# Editing an antibody against the head-tail connector protein

Our target is the head-tail connector protein: MAETELLDDVKEFMKIDGDEENVTVKSLVMAAKPFIYSKTNYRFDYFKDLEGKPMENAQALLALKMLCLHWYENREPVGSGELIAMSLNSMIIHLQIEYGGFDYAAI

We start from this antibody Fv, with VH and VL each numbered sequentially: VH: QVQLVQSGAEVKKPGSSVKVSCKASGYTFTDHFMHWVRQAPGQGLEWIGVIDPEDGSTAYNQKFKGRATITADKSTSTAYMELSSLRSEDTAVYYCARLYYSYDLSVMLEDVWGQGTLVTVSS VL: QIQLTQSPSSLSASVGDRVTITCSASSSVSFFYWYQQKPGKAPKAWIYKASNLVSGVPSRFSGSGSGTDYTLTISSLQPEDFATYYCQQYNPPYVTFGGGTKVEIK

Folding the sequences together gives this model.
């Protein structure tokens, strides 16, 4: 997914209109990627489809958008002890199971 | 070499405004956010805000919202920070900085700071 | 919103001493950094993501911590370590610095 396409997709998910908050949304996306990587071993901007085109795991994309929305609405670090979406936690666990053993250096 | 070169020191009266410039060189100006940070004499660092030079979008420390205005000029690779309604408490060294974290957890890209601009607010 | 409280605000120690600086956050943080600043100079990134040394930082420095409590340690203080150290958290796009810890030799 292209950077501009991802930004627009995240903004639509977050119900943000216009460009005045673009630095905020971009900042959340840039933080969400390494956060998901550290929790799951899933690396954004790595995987490709059979034709060699960039692709992302669908649950990873949803987790990224949900994480961005969570930080945006609450302005708190993930895991601050408030109501964290159970679906986000469930997706993190699923990605850990699917990618936790993946070796990026093997090939 | 990545460099951030700031405008010179300023002396201002209370109630006036100041606009500090920060010229970037050695990298693509629009590819990185630009932060502004200040430090009052003998005090700690205080974050003012950030701009994405690509589209001009900004975010501010709530303390400065309404008084601080951060802008960028893509054609000159220069960022600006303007602070209005100056008070003696605004006396500080003002820095621009390229701050960011590495996506690749094995590599930290070095932050780049301007040399600082002393703004003195006195009657 | 996140406040960072550093302790101590200043300390005086001898060359060779083990020095420990703490930083406490008002709530859990995801991205945590340390900066070194010498008088008259801009701050320098020193430790990123709580425990990773920036290139060129001597191995006598270490960082640890997670959640709300973070520590910077200098295992054997050297004369060139005289500086003020700041903790910093990143809550995108917002940045917060701690109040600083001034380390004086002697």
């Amino acid at each position: 997914m292209a950077e501009t396409e991802l930004l627009d997709d995240v903004k639509e998910f977050m119900k943000i209109d216009g460009d005045e908050e673009n630095v905020t949304v971009k900042s959340l996306v840039m933080a969400a990627k390494p956060f998901i990587y550290s929790k799951t071993n899933y690396r954004f901007d790595y995987f490709k489809d059979l034709e060699g085109k960039p692709m992302e795991n669908a649950q990873a994309l949803l987790a990224l958008k949900m994480l961005c929305l969570h930080w945006y609405e609450n302005r708190e670090p993930v895991g601050s002890g408030e109501l964290i979406a159970m679906s986000l936690n469930s997706m993190i666990i699923h990605l850990q199971i699917e990618y936790g053993g993946f070796d990026y250096a093997a090939i | 070499q990545v460099q951030l070169v700031q405008s010179g020191a300023e002396v201002k009266k209370p109630g006036s405004s100041v606009k500090v410039s920060c010229k970037a060189s050695g990298y693509t100006f629009t590819d990185h956010f630009m932060h502004w940070v200040r430090q009052a004499p003998g005090q700690g660092l205080e974050w003012i805000g950030v701009i994405d030079p690509e589209d001009g979008s900004t975010a501010y420390n709530q303390k400065f919202k309404g008084r601080a205005t951060i802008t960028a000029d893509k054609s000159t690779s220069t960022a600006y920070m303007e602070l209005s309604s100056l008070r003696s408490e605004d006396t500080a060294v003002y820095y621009c900085a390229r701050l960011y974290y590495s996506y690749d957890l094995s590599v930290m890209l070095e932050d780049v700071w301007g040399q600082g601009t002393l703004v003195t607010v006195s009657s | 919103q996140i406040q960072l409280t550093q302790s101590p605000s200043s300390l005086s120690a001898s060359v060779g001493d083990r020095v420990t600086i703490t930083c406490s956050a008002s709530s859990s943080v995801s991205f945590f950094y340390w900066y070194q600043q010498k008088p008259g100079k801009a701050p320098k990134a020193w430790i990123y993501k709580a425990s990773n040394l920036v290139s060129g930082v001597p191995s006598r420095f270490s960082g640890s911590g997670s959640g709300t409590d973070y520590t910077l340690t200098i295992s054997s203080l050297q004369p060139e370590d005289f500086a003020t150290y700041y903790c910093q958290q990143y809550n995108p796009p917002y940045v917060t610095f701690g109040g600083g810890t001034k380390v004086e030799i002697k």

Every structure and binding outcome here is a computed prediction, and none comes from an experiment.

## VH F33->Y

We begin in CDR-H1, where VH F33 rests against V23, S27 and M30 on a target helix. The edit adds just a hydroxyl.

This variant is predicted to bind far worse, and we keep the starting design as the running best. No reliable pose emerges, so we can only infer that this largely nonpolar patch accommodates the hydroxyl poorly.

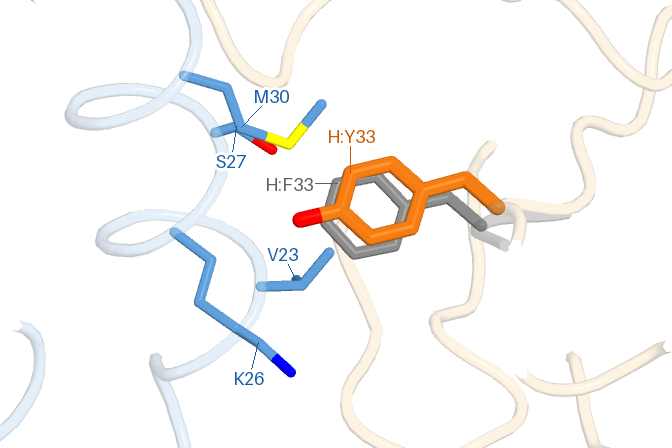
VH F33->Y, with the old side chain gray, the new one orange, and target V23, K26, S27 and M30 blue. The close-ups each come from a single predicted structure, whose polar contacts are dashed; the text counts only contacts that most of the models share.

## VL V29->I and VL N91->R

VL V29, in CDR-L1, grazes target P77. VL N91, in CDR-L3, hydrogen-bonds to the backbone of target R75.

The pair is predicted to be helpful, and we carry both edits forward. VL R91 keeps that bond and lies against target R75 and E76, perhaps through its longer reach, while VL I29 makes no lasting contact. Elsewhere, VH E54 gains a salt bridge to target K26, and VH L105 leaves target Y37.

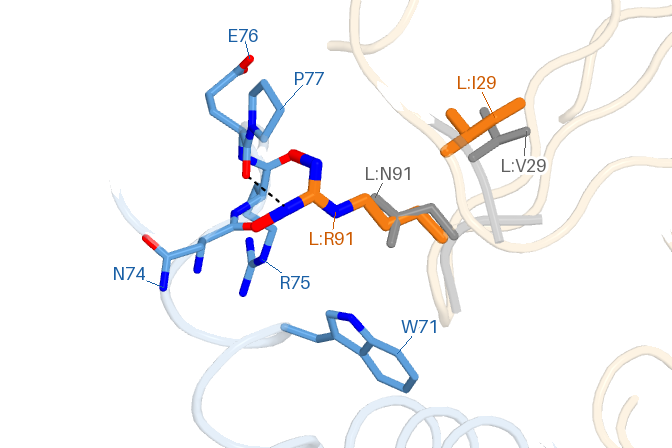
VL N91->R and VL V29->I beside target W71 and N74 through P77.

## VL R91->N

Now VL R91, lying along target R75 and E76, returns to asparagine while VL I29 stays.

The result is a poorer predicted binder, so we retain arginine. Asparagine meets target P77 and the V78 backbone instead, and the VH E54 salt bridge disappears. Arginine itself therefore seems useful in the present pose.

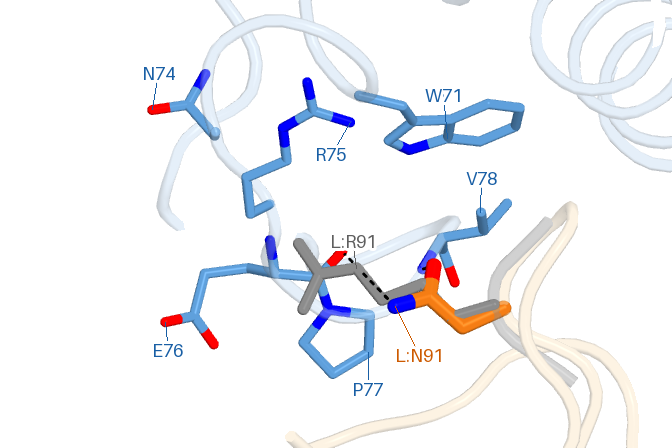
VL R91->N with target W71 and N74 through V78.

## VH F33->Y and VL R91->N

What happens with these together? VH F33 covers target V23, K26, S27 and M30, while VL R91 holds target R75 and E76.

We see a large predicted loss and keep neither. There is no trustworthy pose to inspect, but the result agrees with each edit's effect alone.

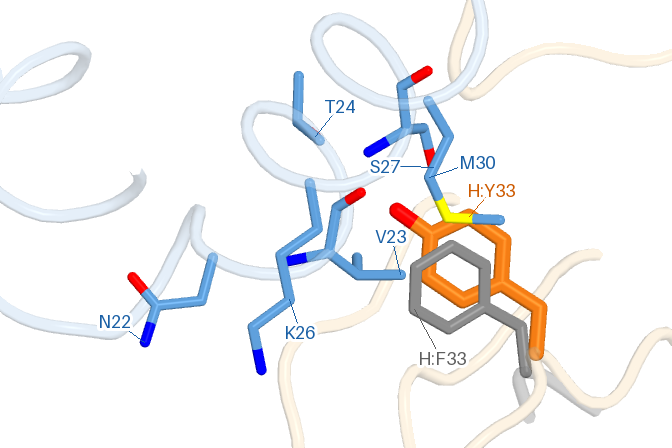
VH F33->Y, overlaid on the earlier design's pose, near target V23, K26, S27 and M30.

## VH F33->Q and VL P93->Y

Here a flexible amide replaces the VH ring spanning target V23 to M30. In CDR-L3, VL P93, which touches target T24, becomes tyrosine.

This is expected to be a much weaker binder, and we drop it. VH Q33 retains target V23 and hydrogen-bonds to S27, but loses K26 and M30. VL Y93 reaches target T24 and R75. Losing either the aromatic surface or proline's rigidity could be responsible.

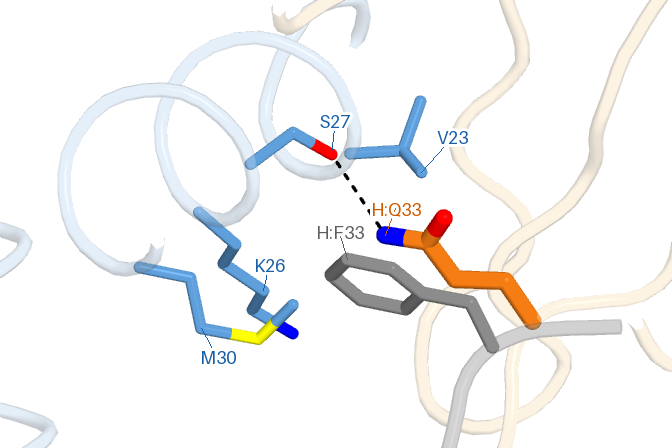
VH F33->Q against target V23, K26, S27 and M30.

## VH S106->F

In CDR-H3, VH S106 has no consistent target partner. The edit gives it a large hydrophobic ring.

Predicted binding is about the same, so serine stays. The ring leans on target R43, but covering a flexible, charged side chain may offer little.

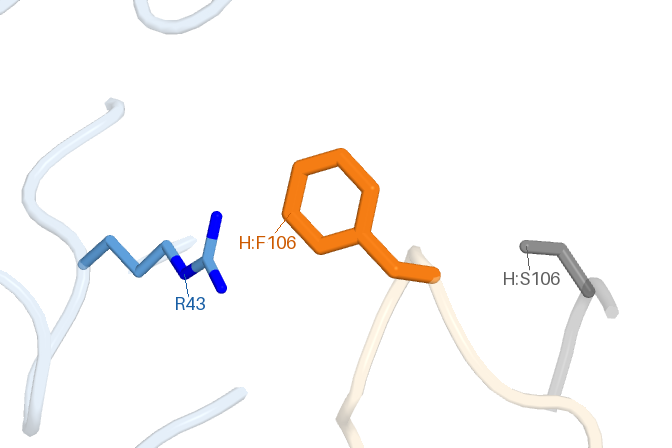
VH S106->F near target R43, with the old binder overlaid on the new pose.

## VL S30->N and VL Y90->D

VL S30, in CDR-L1, only brushes target F35. VL Y90, in CDR-L3, has a similarly faint contact with target S27.

This variant is a better predicted binder and becomes the running best. VL N30 settles against target F35, while VL D90 has no stable partner. VH Y103 gains target M30 and VH L105 gains target R43, although the VH E54 salt bridge and the contact of VL F31 with target W71 are lost. Fuller coverage of target F35 may help, but we cannot credit either edit alone.

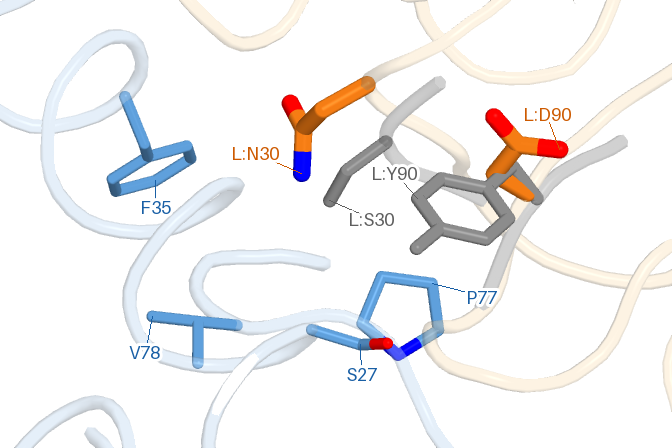
VL S30->N and VL Y90->D with target S27, F35, P77 and V78.

## VH F33->Y and VH S106->F

On this background, VH F33 still covers target V23, K26, S27 and M30, and VH S106 remains unengaged.

The combination is predicted to be harmful and is set aside. VH Y33 holds only target V23 and M30, while VH F106 takes over target R43 from VH L105. Given the earlier single edits, tyrosine is the likelier cause.

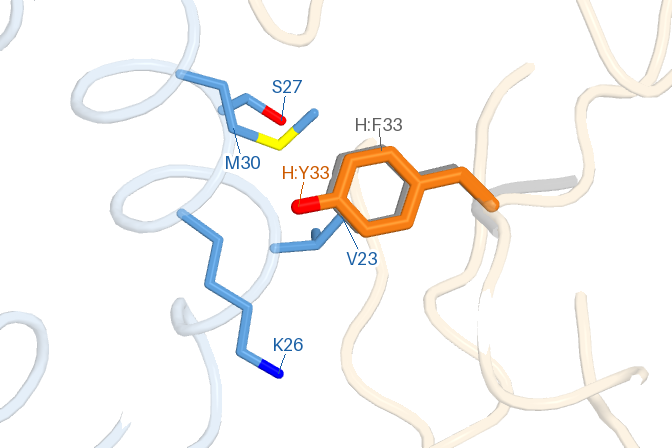
VH F33->Y beside target V23, K26, S27 and M30.

## VH F33->Y

Next comes tyrosine alone, replacing the same ring over target V23, K26, S27 and M30.

It is predicted to bind worse, so phenylalanine remains. VH Y33 touches only target V23, and across the interface VL R91 lets go of target R75. The hydroxyl may disturb how the whole antibody sits.

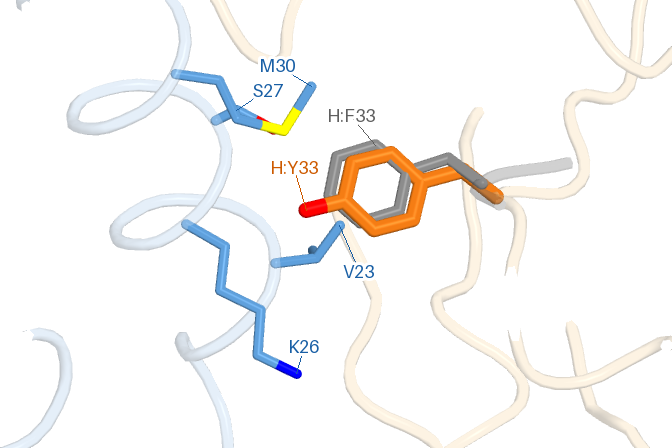
VH F33->Y facing target V23, K26, S27 and M30.

## VH D52->S and VL S28->A

VH D52, in CDR-H2, contacts target V23 and forms a salt bridge with K26. VL S28, in CDR-L1, skims target P77.

The edits are predicted to be harmless, but bring no clear gain and are not kept. VH S52 retains target V23 and hydrogen-bonds to K26, while VL A28 stays marginal. VH E54 regains its salt bridge to target K26, so a neighboring acid may compensate.

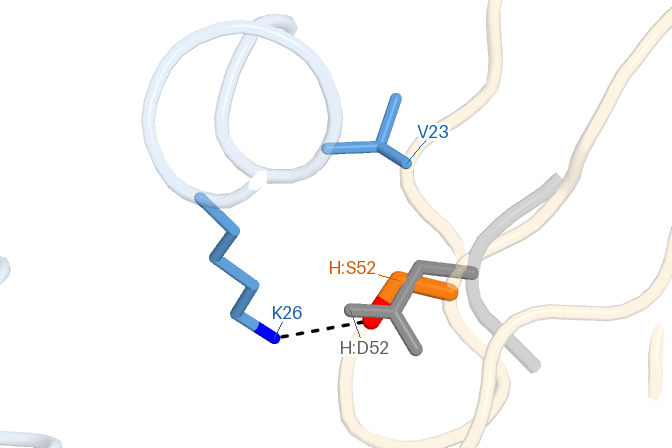
VH D52->S with target V23 and K26.

## VH E110->L

VH E110, in CDR-H3, makes no persistent contact with the target. Leucine replaces its negative charge with a hydrophobic side chain.

This is expected to be a stronger binder, and we adopt it. Leucine makes no persistent contact either, but the pose shifts. VH Y101 now hydrogen-bonds to the backbone of target M30, and VH Y103 trades target M30 for R43 and a bond to the F44 backbone. VH L105 leaves target R43, and VH D55 sits less closely against target N22. The effect looks indirect, perhaps through a reshaped CDR-H3.

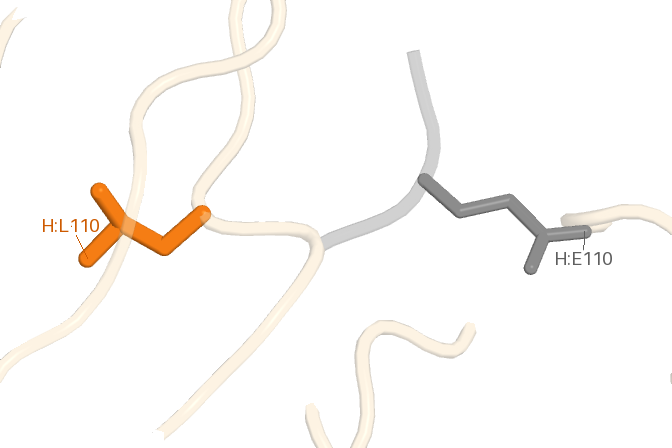
VH E110->L, with the old binder overlaid on the new pose and no target residue close enough to draw.

## VL S28->N

In the shifted pose, VL S28 has no regular partner. Asparagine offers a longer polar group.

Predicted binding is essentially unchanged, and we keep serine. Asparagine finds no regular partner either, suggesting that this position is peripheral.

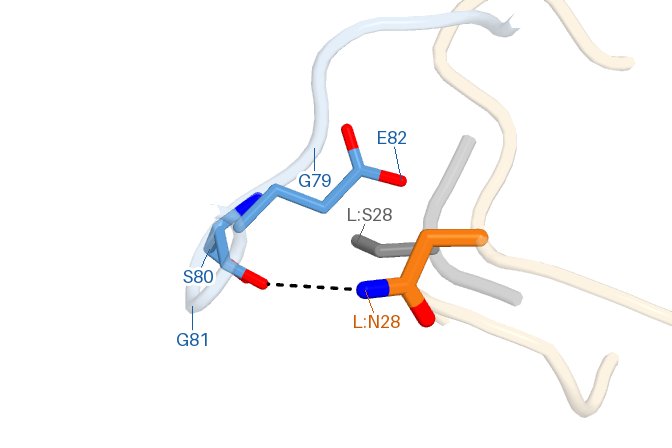
VL S28->N near target G79 through E82.

## VL I29->V and VL R91->N

These edits restore two starting residues. VL I29 has no firm contact, and VL R91 now only grazes target N74 and S80.

The reversal is predicted to be neutral, so the running best stands. VL N91 bonds to the backbone of target R75 and meets P77, while VL V29 brushes target P77 through G79. Arginine's earlier advantage apparently depends on contacts it no longer makes.

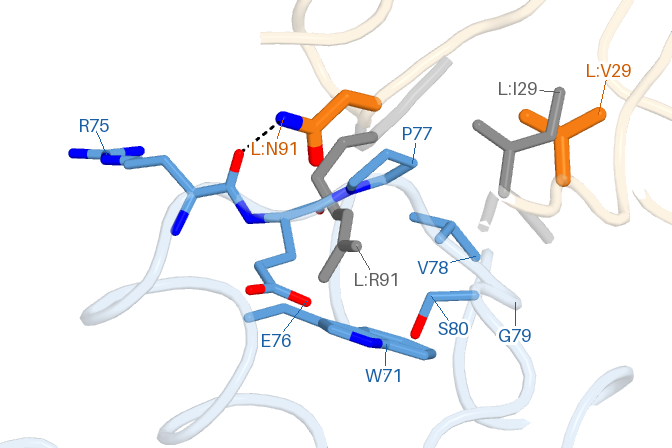
VL R91->N and VL I29->V beside target W71 and R75 through S80.

## VL R91->S and VL Y94->H

Both CDR-L3 side chains shrink here. VL R91 skims target N74 and S80, and VL Y94 rests on target R75.

The variant is predicted to bind about equally well and is not adopted. Neither new residue holds the target consistently, which suggests that the old contacts contribute little.

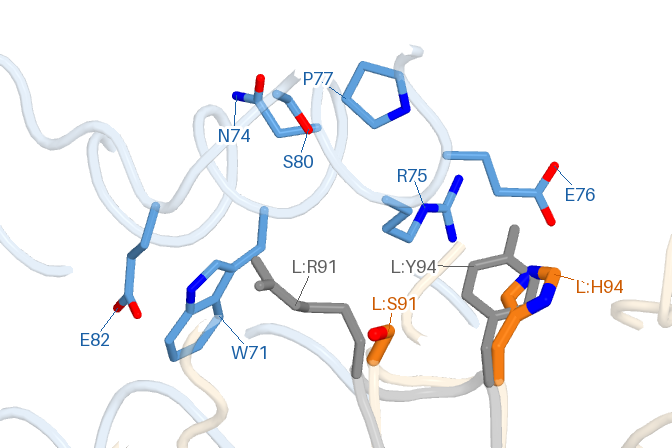
VL R91->S and VL Y94->H with target N74 through P77 and S80.

## VL R91->D

What about reversing the charge at VL R91, with its faint contacts to target N74 and S80?

There is no clear predicted gain or loss, and arginine stays. Aspartate forms a salt bridge with target R75, which also bonds to the VL P92 backbone. The cost of stripping water from these groups may cancel the benefit.

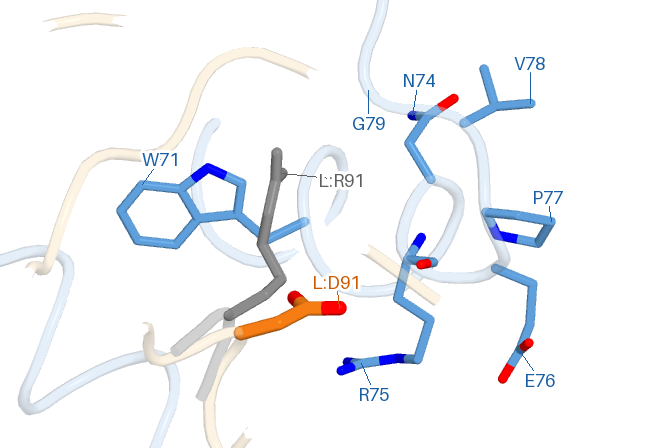
VL R91->D beside target W71 and N74 through G79.

## VL S27->T and VL R91->E

A longer acid now replaces VL R91 at the edge of target N74 and S80. VL S27, unengaged in CDR-L1, gains a methyl group.

This is a comparable predicted binder, and neither edit goes forward. VL T27 remains unengaged, VL E91 just reaches target R75, and the VL P92 backbone again bonds to that arginine. Charge at VL position 91 seems unimportant in this pose.

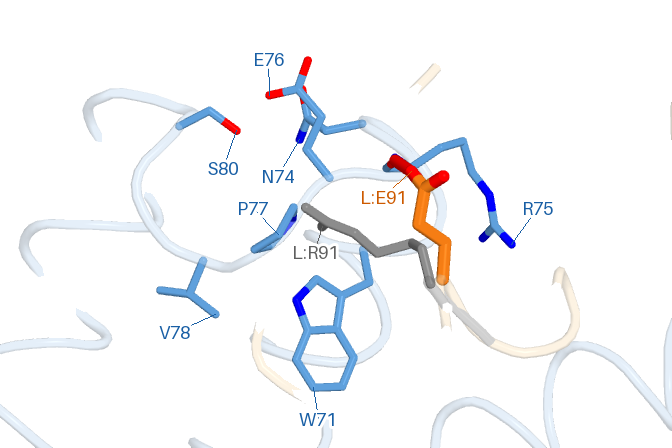
VL R91->E with target W71, N74 through V78, and S80.

## VH Y101->M and VL R91->Y

VH Y101, in CDR-H3, lies against target M30 and bonds to its backbone. VL R91 still brushes target N74 and S80.

The pair gives a predicted loss and is discarded. VL Y91 bonds to the backbone of target W71, N74 and R75, while VH M101 touches target M30 without the hydrogen bond. The pose moves, and VH Y103 loses target K33, P34 and R43, although VH L105 picks up target K33. A loosened CDR-H3 plausibly outweighs the new bonds, but either edit could drive the shift.

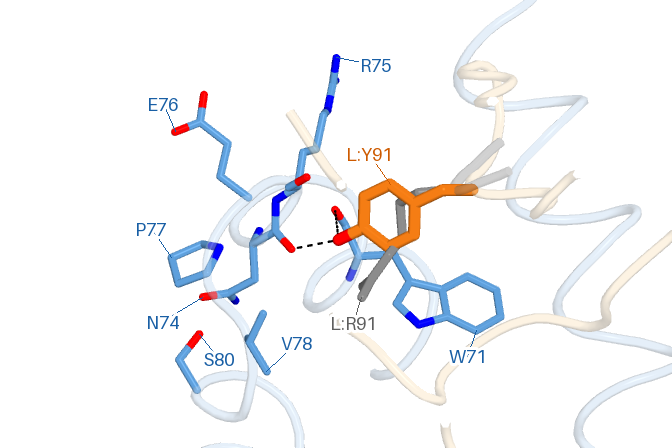
VL R91->Y near target W71, N74 through V78, and S80.

## The design with VH E110->L and VL V29->I, S30->N, Y90->D and N91->R

Our overall best carries these five edits. Its interface is modelled with confidence, and it is predicted to bind far better than the start.

Here is its sequence: VH: QVQLVQSGAEVKKPGSSVKVSCKASGYTFTDHFMHWVRQAPGQGLEWIGVIDPEDGSTAYNQKFKGRATITADKSTSTAYMELSSLRSEDTAVYYCARLYYSYDLSVMLLDVWGQGTLVTVSS VL: QIQLTQSPSSLSASVGDRVTITCSASSSINFFYWYQQKPGKAPKAWIYKASNLVSGVPSRFSGSGSGTDYTLTISSLQPEDFATYYCQQDRPPYVTFGGGTKVEIK

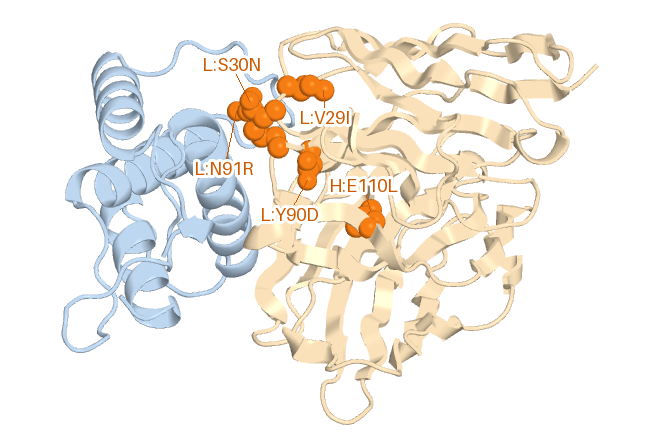
The final complex, with the target pale blue, the binder pale orange, and side chains that differ from the start as orange spheres.

So what does this target want? The predictions favor hydrophobic coverage of its helical surface from V23 to F35. VH F33 is central, supported by VH V50 and M108 and by VL F31, P92 and P93, with VL N30 against target F35.

Around that patch, they favor acids facing the target's basic residues: VH D52 and D55 at target K26, and VH D104 at target R43. Serine appears tolerable at VH position 52 with another acid nearby. Hydrogen bonds to the target backbone come from the small VH S57 and the tyrosines VH Y101 and Y103, and leucine is preferred to glutamate at VH position 110, apparently for its influence on the pose.

In the final pose, VL position 91 accepts basic, acidic or small polar side chains, and extra bonds around target R75 bring no predicted gain. The predictions favor avoiding changes that pull the CDR-H3 tyrosines from their contacts and, most consistently, keeping polar groups off the phenylalanine ring at VH position 33.